Designing a nanobody against ComN

The target is ComN, a post-transcriptional regulator from Paenibacillus.

Target sequence: MAMEELTNAELTEVIETLCESKAEEFRLLGYENVTSDEIWDCLGHKYDQQGMPKLHELVSDILSMRVNQFMNYVTMSSYKSAPDTWNQAPLDQS

The site is a mostly helical surface that mixes acidic and hydrophobic side chains. The binder is a 122-residue nanobody with three binding loops, CDR1, CDR2 and CDR3.

Starting design: EVQLLESGGGEVQPGGSLRLSCAASGFAFMFSSMSWYRQAPGKQREWVSTISSRDRIYYAESVKGRFTISRDNAKNTLYLQMSSLRAEDTAVYYCAKDPGAPYEGGGPATSWGQGTLVTVKP

The two are predicted to dock like this:
């Protein structure tokens, strides 16, 4: 089989590109401050719970992400972290 | 199961350098924010540096300009290059997995390594 497995670095680059494309899509929809980092972190939250997906699942998740789904993630993340621990200086992580 | 294993600690003279490594497994490393913390004897554990999954980098003021955090997603490895070391940098250094969501310069760690001792001798 001549089709090589992607290295983690190659996979990272592909996913970065897809996340930037998705962020641009959301910006064109009027969500001007969406960054690819936020898209990436949304995926990371999902996979932190579910484990690392297969490549086609990961690509599908990015391509199919809807803006309301993403904004719900952003809202839920703020709710869980406000004013608890997320925005505090990292003082005592013992 | 999340596993984090630090290495690279040792004894060094003031002004010296060390490179710490943290081997990670059991989680989606490429999607995780990763941090270094340290704990000096008799002190509370303190945050040192964070690198997000997208390579956004944050440093505690006390180490800014002297320490460089990096990651290699192909090897599931987190690094801390320490230079211009001082006596006050003596501590056990811990690799930590942060929550996957963005925040302002490090968040509560969810998993910790065993630590690696860095001693800066006078």

All structures and binding outcomes here are computed predictions, not measurements. Numbering runs sequentially along each chain, without an antibody scheme. Each candidate edits the parent sequence, the best binder so far. The starting design has no reliable pose, so its contacts are unknown.

1. Would you expect S53→E + R54→Q, both in CDR2, to destabilise the complex? Result: Yes, it is predicted to be less stable, and the edits are dropped. No dependable pose emerges. Making the loop more negative may suit this acidic target poorly.

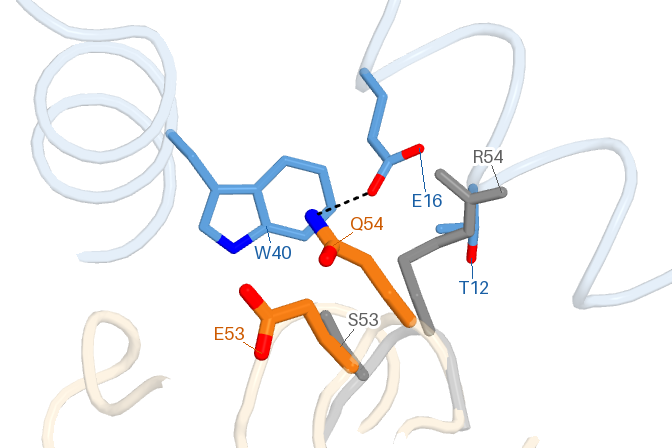
S53→E and R54→Q near target T12, E16 and W40, with the old binder laid onto the new pose, old side chains gray, new ones orange and target residues blue. Here and below, any dashes link polar atoms that lie close in one sampled model; the text follows the consensus of the predictions, so the two can differ.

2. What is the binding consequence of R54→W + G105→V + G106→Y, which put hydrophobic bulk into CDR2 and CDR3? Result: Predicted binding is reduced, and the parent sequence stays. The pose remains uncertain, so no contacts explain the loss.

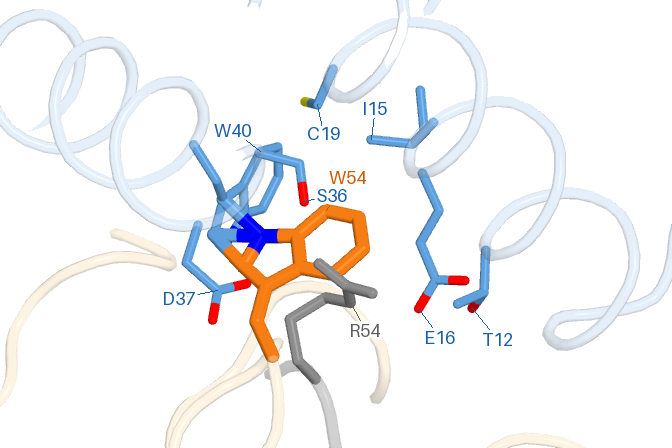
R54→W near target I15, E16, D37 and W40.

3. Does M30→T + R54→L + P108→Q, one edit in each loop, favour binding or disfavour it? Result: The prediction disfavours it, and nothing is kept. Without a settled pose, the cause is unclear.

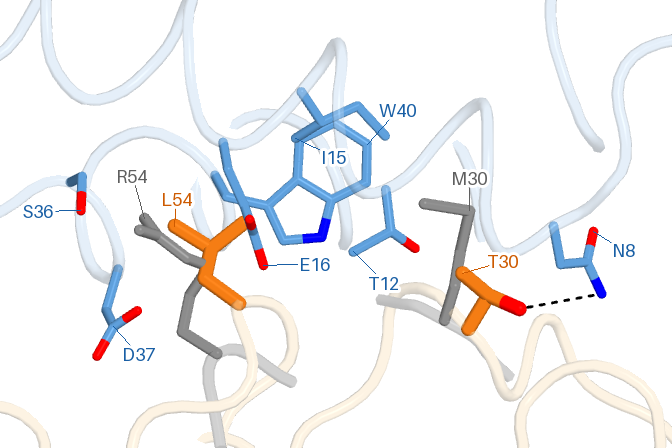
R54→L and M30→T near target T12, I15 and W40.

4. Does P99→F + G105→V, which enlarges two CDR3 residues, strengthen, weaken or preserve binding? Result: It weakens binding, by the computed estimate, and is discarded. There is still no trustworthy pose to interpret.

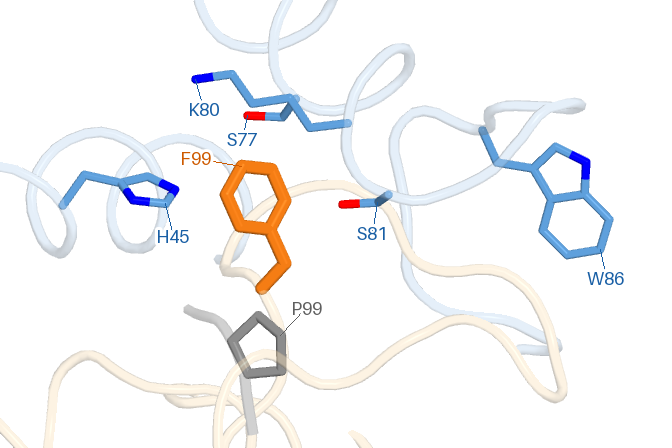
P99→F near target H45, S77 and W86.

5. How would binding shift with R54→G in CDR2 + G100→N + Y103→Q in CDR3? Result: It is predicted to strengthen greatly, and this becomes the parent sequence. A clear pose appears: the G54 backbone hydrogen-bonds to target D41, N100 rests against target D48, and Q103 meets target K80. Removing the side chain at 54 may let CDR2 approach closely, though the edits' contributions cannot be separated.

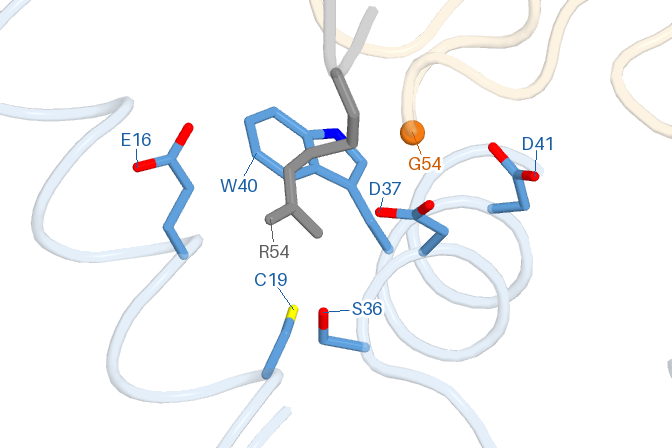
R54→G near target D37, W40 and D41.

6. Would you expect A28→P + M30→I to destabilise the complex? In CDR1, A28 touches target G51 and M52, while M30 touches target M52 and has a backbone hydrogen bond with target W40. Result: No, predicted stability stays about the same, and the parent sequence is retained. The pose moves, but both positions still touch M52, and I30 keeps the bond and reaches target L11. These similar contacts may explain the tie.

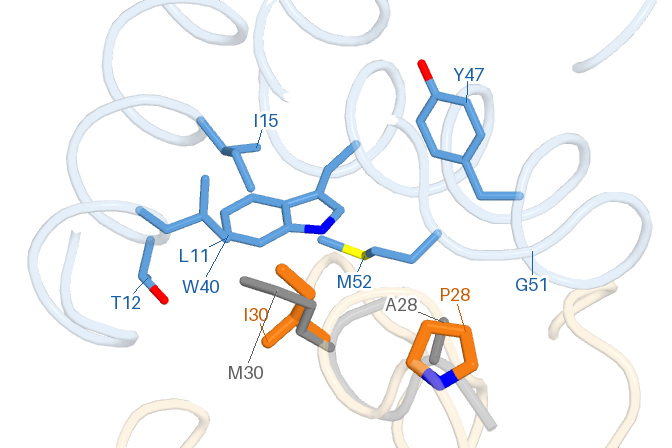
A28→P and M30→I near target L11, W40 and M52.

7. What does M30→A + N100→M + G105→M do to binding? M30 contacts target W40 and M52, N100 lies against target D48, and G105 grazes target P83 and W86. Result: Predicted binding falls sharply, and the edits are dropped. The binder no longer has a reliable pose. Losing methionine's reach or asparagine's polar group could contribute, as could crowding at 105.

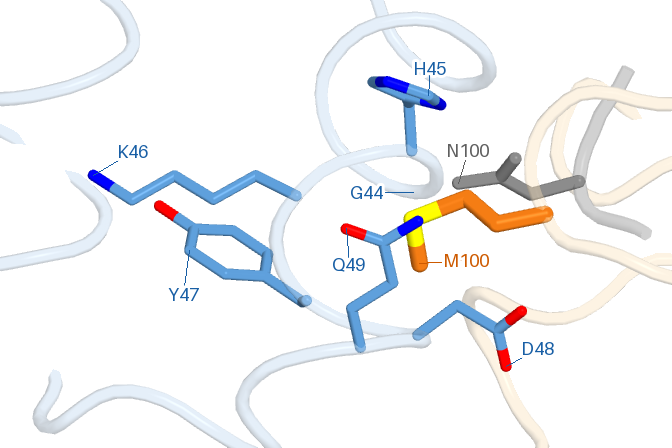
N100→M near target H45, Y47 and D48, with the candidate laid onto the earlier pose.

8. Does M30→T + S53→M + P99→Q favour binding or disfavour it? M30 contacts target W40 and M52, S53 hydrogen-bonds to target D41, and P99 has no regular partner. Result: Binding is predicted to suffer, so the parent sequence stands. In an altered pose, M53 lies against target T12, I15 and W40, while T30 and Q99 only brush the target. Despite gains elsewhere, binder F31 leaves target G44 and Y47, and binder S32 loses its bond to target D48. A displaced CDR1 may be the cost.

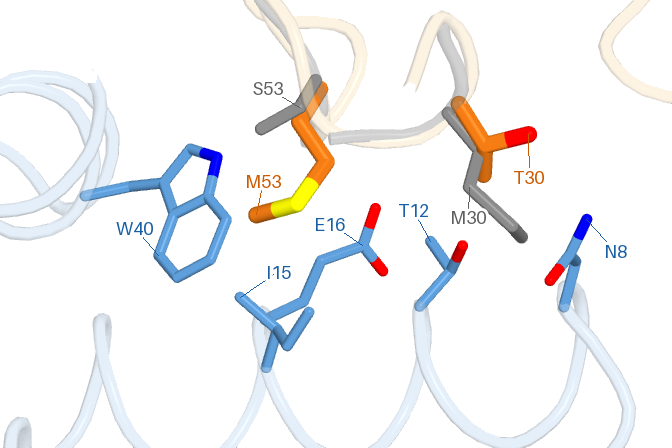
S53→M and M30→T near target T12, I15 and W40, with the old binder laid onto the new pose.

9. What is your best estimate of binding after M30→I + G54→S? M30 contacts target W40 and M52, and the G54 backbone bonds to target D41. Result: Modelled binding weakens, and neither edit is kept. I30 retains only M52, and S54 leans on W40. The backbone bonds from binder positions 53 and 54 to D41 disappear, and binder R56 moves its salt bridge from D41 to target D37. Even a small side chain at 54 may disturb the loop's fit.

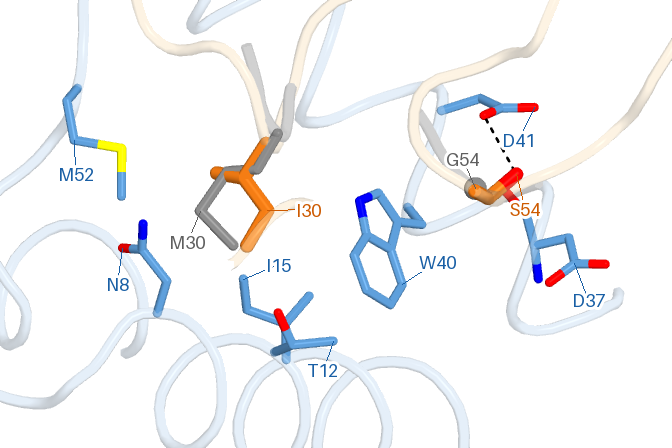
M30→I and G54→S near target W40, D41 and M52.

10. How would binding shift if the binder took on S53→G + P108→A? S53 hydrogen-bonds to target D41, and P108 in CDR3 rests on target P90. Result: It is expected to strengthen greatly, giving a new parent sequence. The binder repositions, with G53 skimming target T12 and W40, and A108 meeting target S81. Binder A28 trades target M52 for Y47 and a backbone bond with D48, and binder S52 bonds to target D37, though some earlier hydrogen bonds vanish. Smaller, more flexible residues may allow a better overall fit.

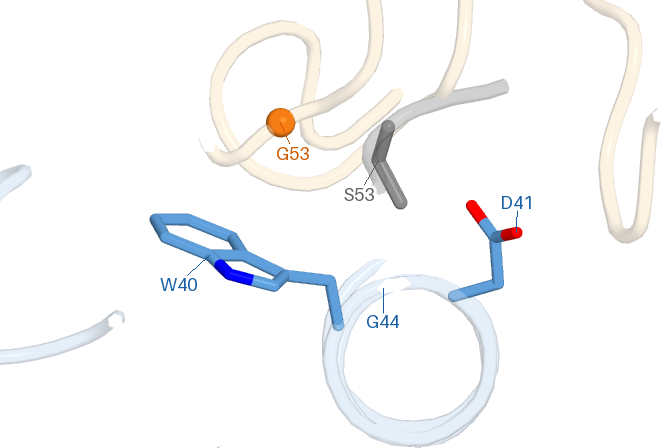
S53→G near target W40, D41 and G44.

11. Would you expect M30→I + G54→S + E104→P to destabilise the complex? M30 now sits against target L11 and M52, G54 lightly touches target T12, E16, D37 and W40, and E104 in CDR3 has no lasting contact. Result: Yes, predicted stability drops, and the parent sequence stays. S54 meets E16 and W40 and bonds to D37, I30 lacks the L11 contact, and P104 finds no partner. As the pose moves, binder N100 loses hydrogen bonds to target Y73 and S77, which may outweigh the local gains.

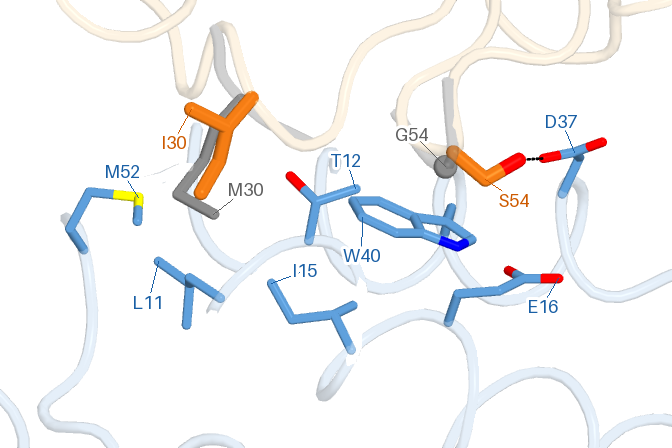
M30→I and G54→S near target L11, E16, D37 and W40.

12. What is the binding consequence of S33→A + A101→S? S33 in CDR1 hydrogen-bonds to target D41, while A101 in CDR3 has no consistent partner. Result: Predicted binding is enhanced, and both edits carry forward. A33 lets go of the target, while S101 touches target D37 and forms a backbone bond with D41. In the adjusted pose, binder N100 settles against target D37 and W40 and also bonds to D41, and binder D55 reaches target T12. Freeing D41 from CDR1 may let CDR3 engage it.

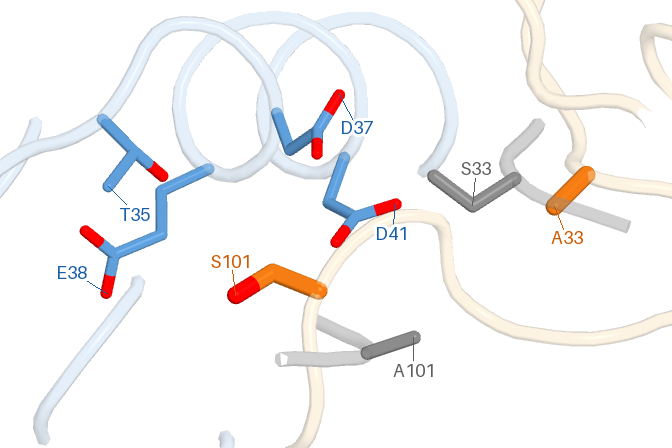
S33→A and A101→S near target D37, E38 and D41.

13. Does M30→F + N100→S favour binding or disfavour it? M30 touches target L11 and M52, while N100 fits against target D37, W40 and D41, hydrogen-bonding to the last. Result: The model disfavours it, and the edits are dropped. The pose changes, and F30 keeps L11 but exchanges M52 for target T12 and W40. S100 keeps the hydrogen bonds without the packing, suggesting that asparagine's size matters alongside its polarity.

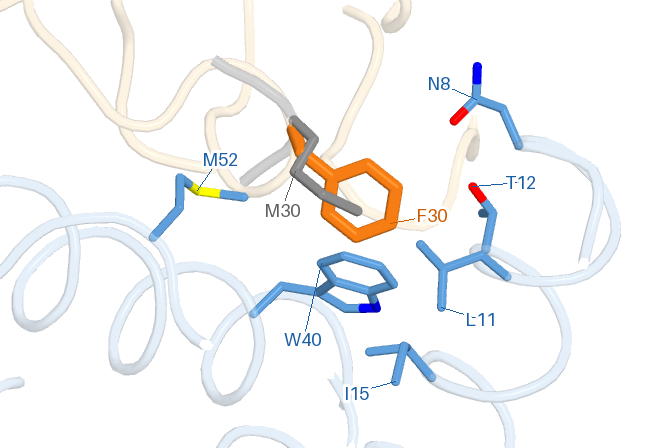
M30→F near target L11, T12, W40 and M52.

14. Does S101→K + A108→V strengthen, weaken or preserve binding? S101 contacts target D37 and D41, and A108 now just grazes target D84. Result: Binding weakens, by this prediction, so the parent sequence holds. K101 touches target E38 without a salt bridge, and V108 meets target S81. The backbone bond at 101 is gone, and binder N100 slips off target D37 and W40. The larger residues may unseat CDR3.

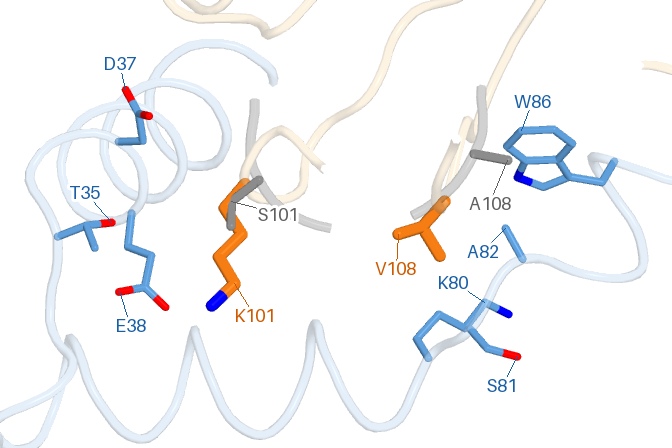
S101→K and A108→V near target D37, E38 and S81.

15. How would binding shift with M30→L + T50→I + G106→L? M30 touches target L11 and M52, T50 in CDR2 has no stable contact, and G106 brushes target A82. Result: It is predicted to weaken greatly, and nothing carries forward. L30 keeps both partners and adds a backbone bond with target W40, while I50 and L106 meet target W86. Binder A28 loses target Y47 and D48, so the new hydrophobic contacts may draw the binder into a poorer pose.

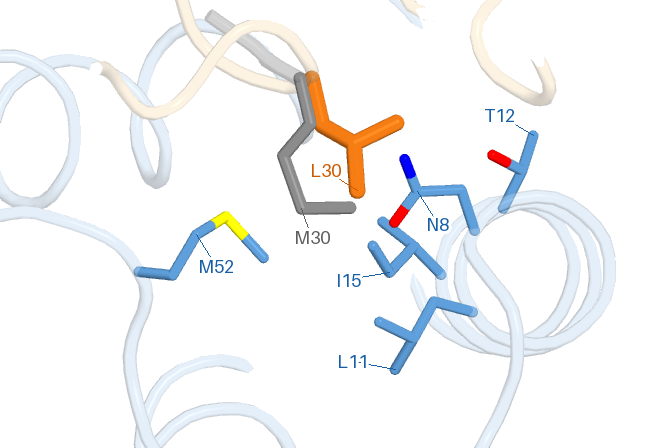
M30→L near target L11, I15 and M52.

16. Would you expect M30→Y + N100→Y + P102→M to destabilise the complex? M30 touches target L11 and M52, N100 engages target D37, W40 and D41, and P102 in CDR3 has no regular partner. Result: Yes, severely according to the prediction, and the edits are discarded. No reliable pose remains. The tyrosines may be too bulky for the spaces they inherit.

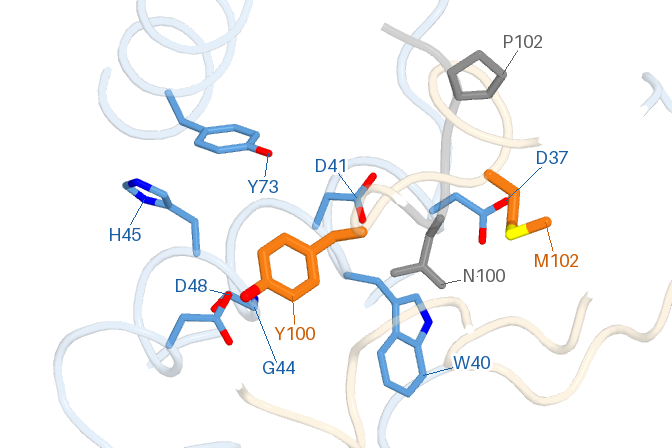
N100→Y and P102→M near target D37, W40 and D41, with the candidate laid onto the earlier pose.

17. What does G53→Y + A109→Y do to binding? G53 skims target T12 and W40, and A109 in CDR3 has no lasting contact. Result: Predicted binding is greatly reduced, and the parent sequence stays. Y53 presses on target T12, I15, E16 and W40, and Y109 on target H45, Y73, M76 and S77. However, binder A28 leaves target Y47 and D48, and binder M30 leaves target L11. The rings may prop the binder out of its better orientation.

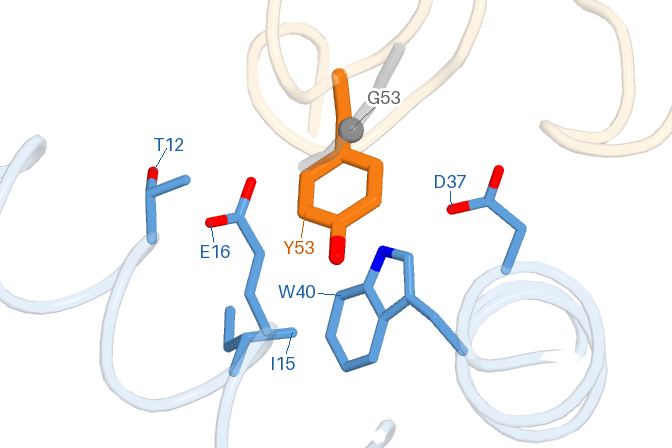
G53→Y near target T12, I15, E16 and W40.

The best design overall is candidate 12, which is predicted to bind far better than the start, with a confidently modelled interface. It carries S33→A + S53→G + R54→G + G100→N + A101→S + Y103→Q + P108→A.

Final design: EVQLLESGGGEVQPGGSLRLSCAASGFAFMFSAMSWYRQAPGKQREWVSTISGGDRIYYAESVKGRFTISRDNAKNTLYLQMSSLRAEDTAVYYCAKDPNSPQEGGGAATSWGQGTLVTVKP

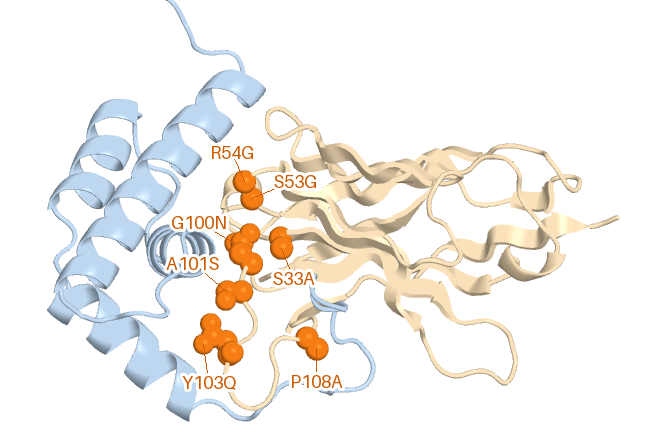
The final complex, with the target pale blue, the binder pale orange and side chains that differ from the start as orange spheres.

What does this target want from a binder? The predictions favour a hydrophobic CDR1 accompanied by polar partners for the target's acidic residues. Aromatic F31 nestles among target I15, W40, L43, G44, Y47, M52 and L58. Flexible M30 spans target L11 and M52, and small A28 lies against target Y47 with a backbone bond to D48. Positively charged binder residues form salt bridges, R56 with target E16 and D37, and K97 with target D48. Compact, polar N100 and S101 pack against target D37 and hydrogen-bond to D41, while binder D55 touches target T12.

Because every candidate combines edits, preferences at single positions remain inferences. The predictions favour glycine at binder positions 53 and 54 and asparagine at 100, and no candidate that replaces M30 improves on its parent. They argue against adding bulk to CDR2 or CDR3 simply to touch more of the target, since those gains repeatedly come with lost contacts elsewhere.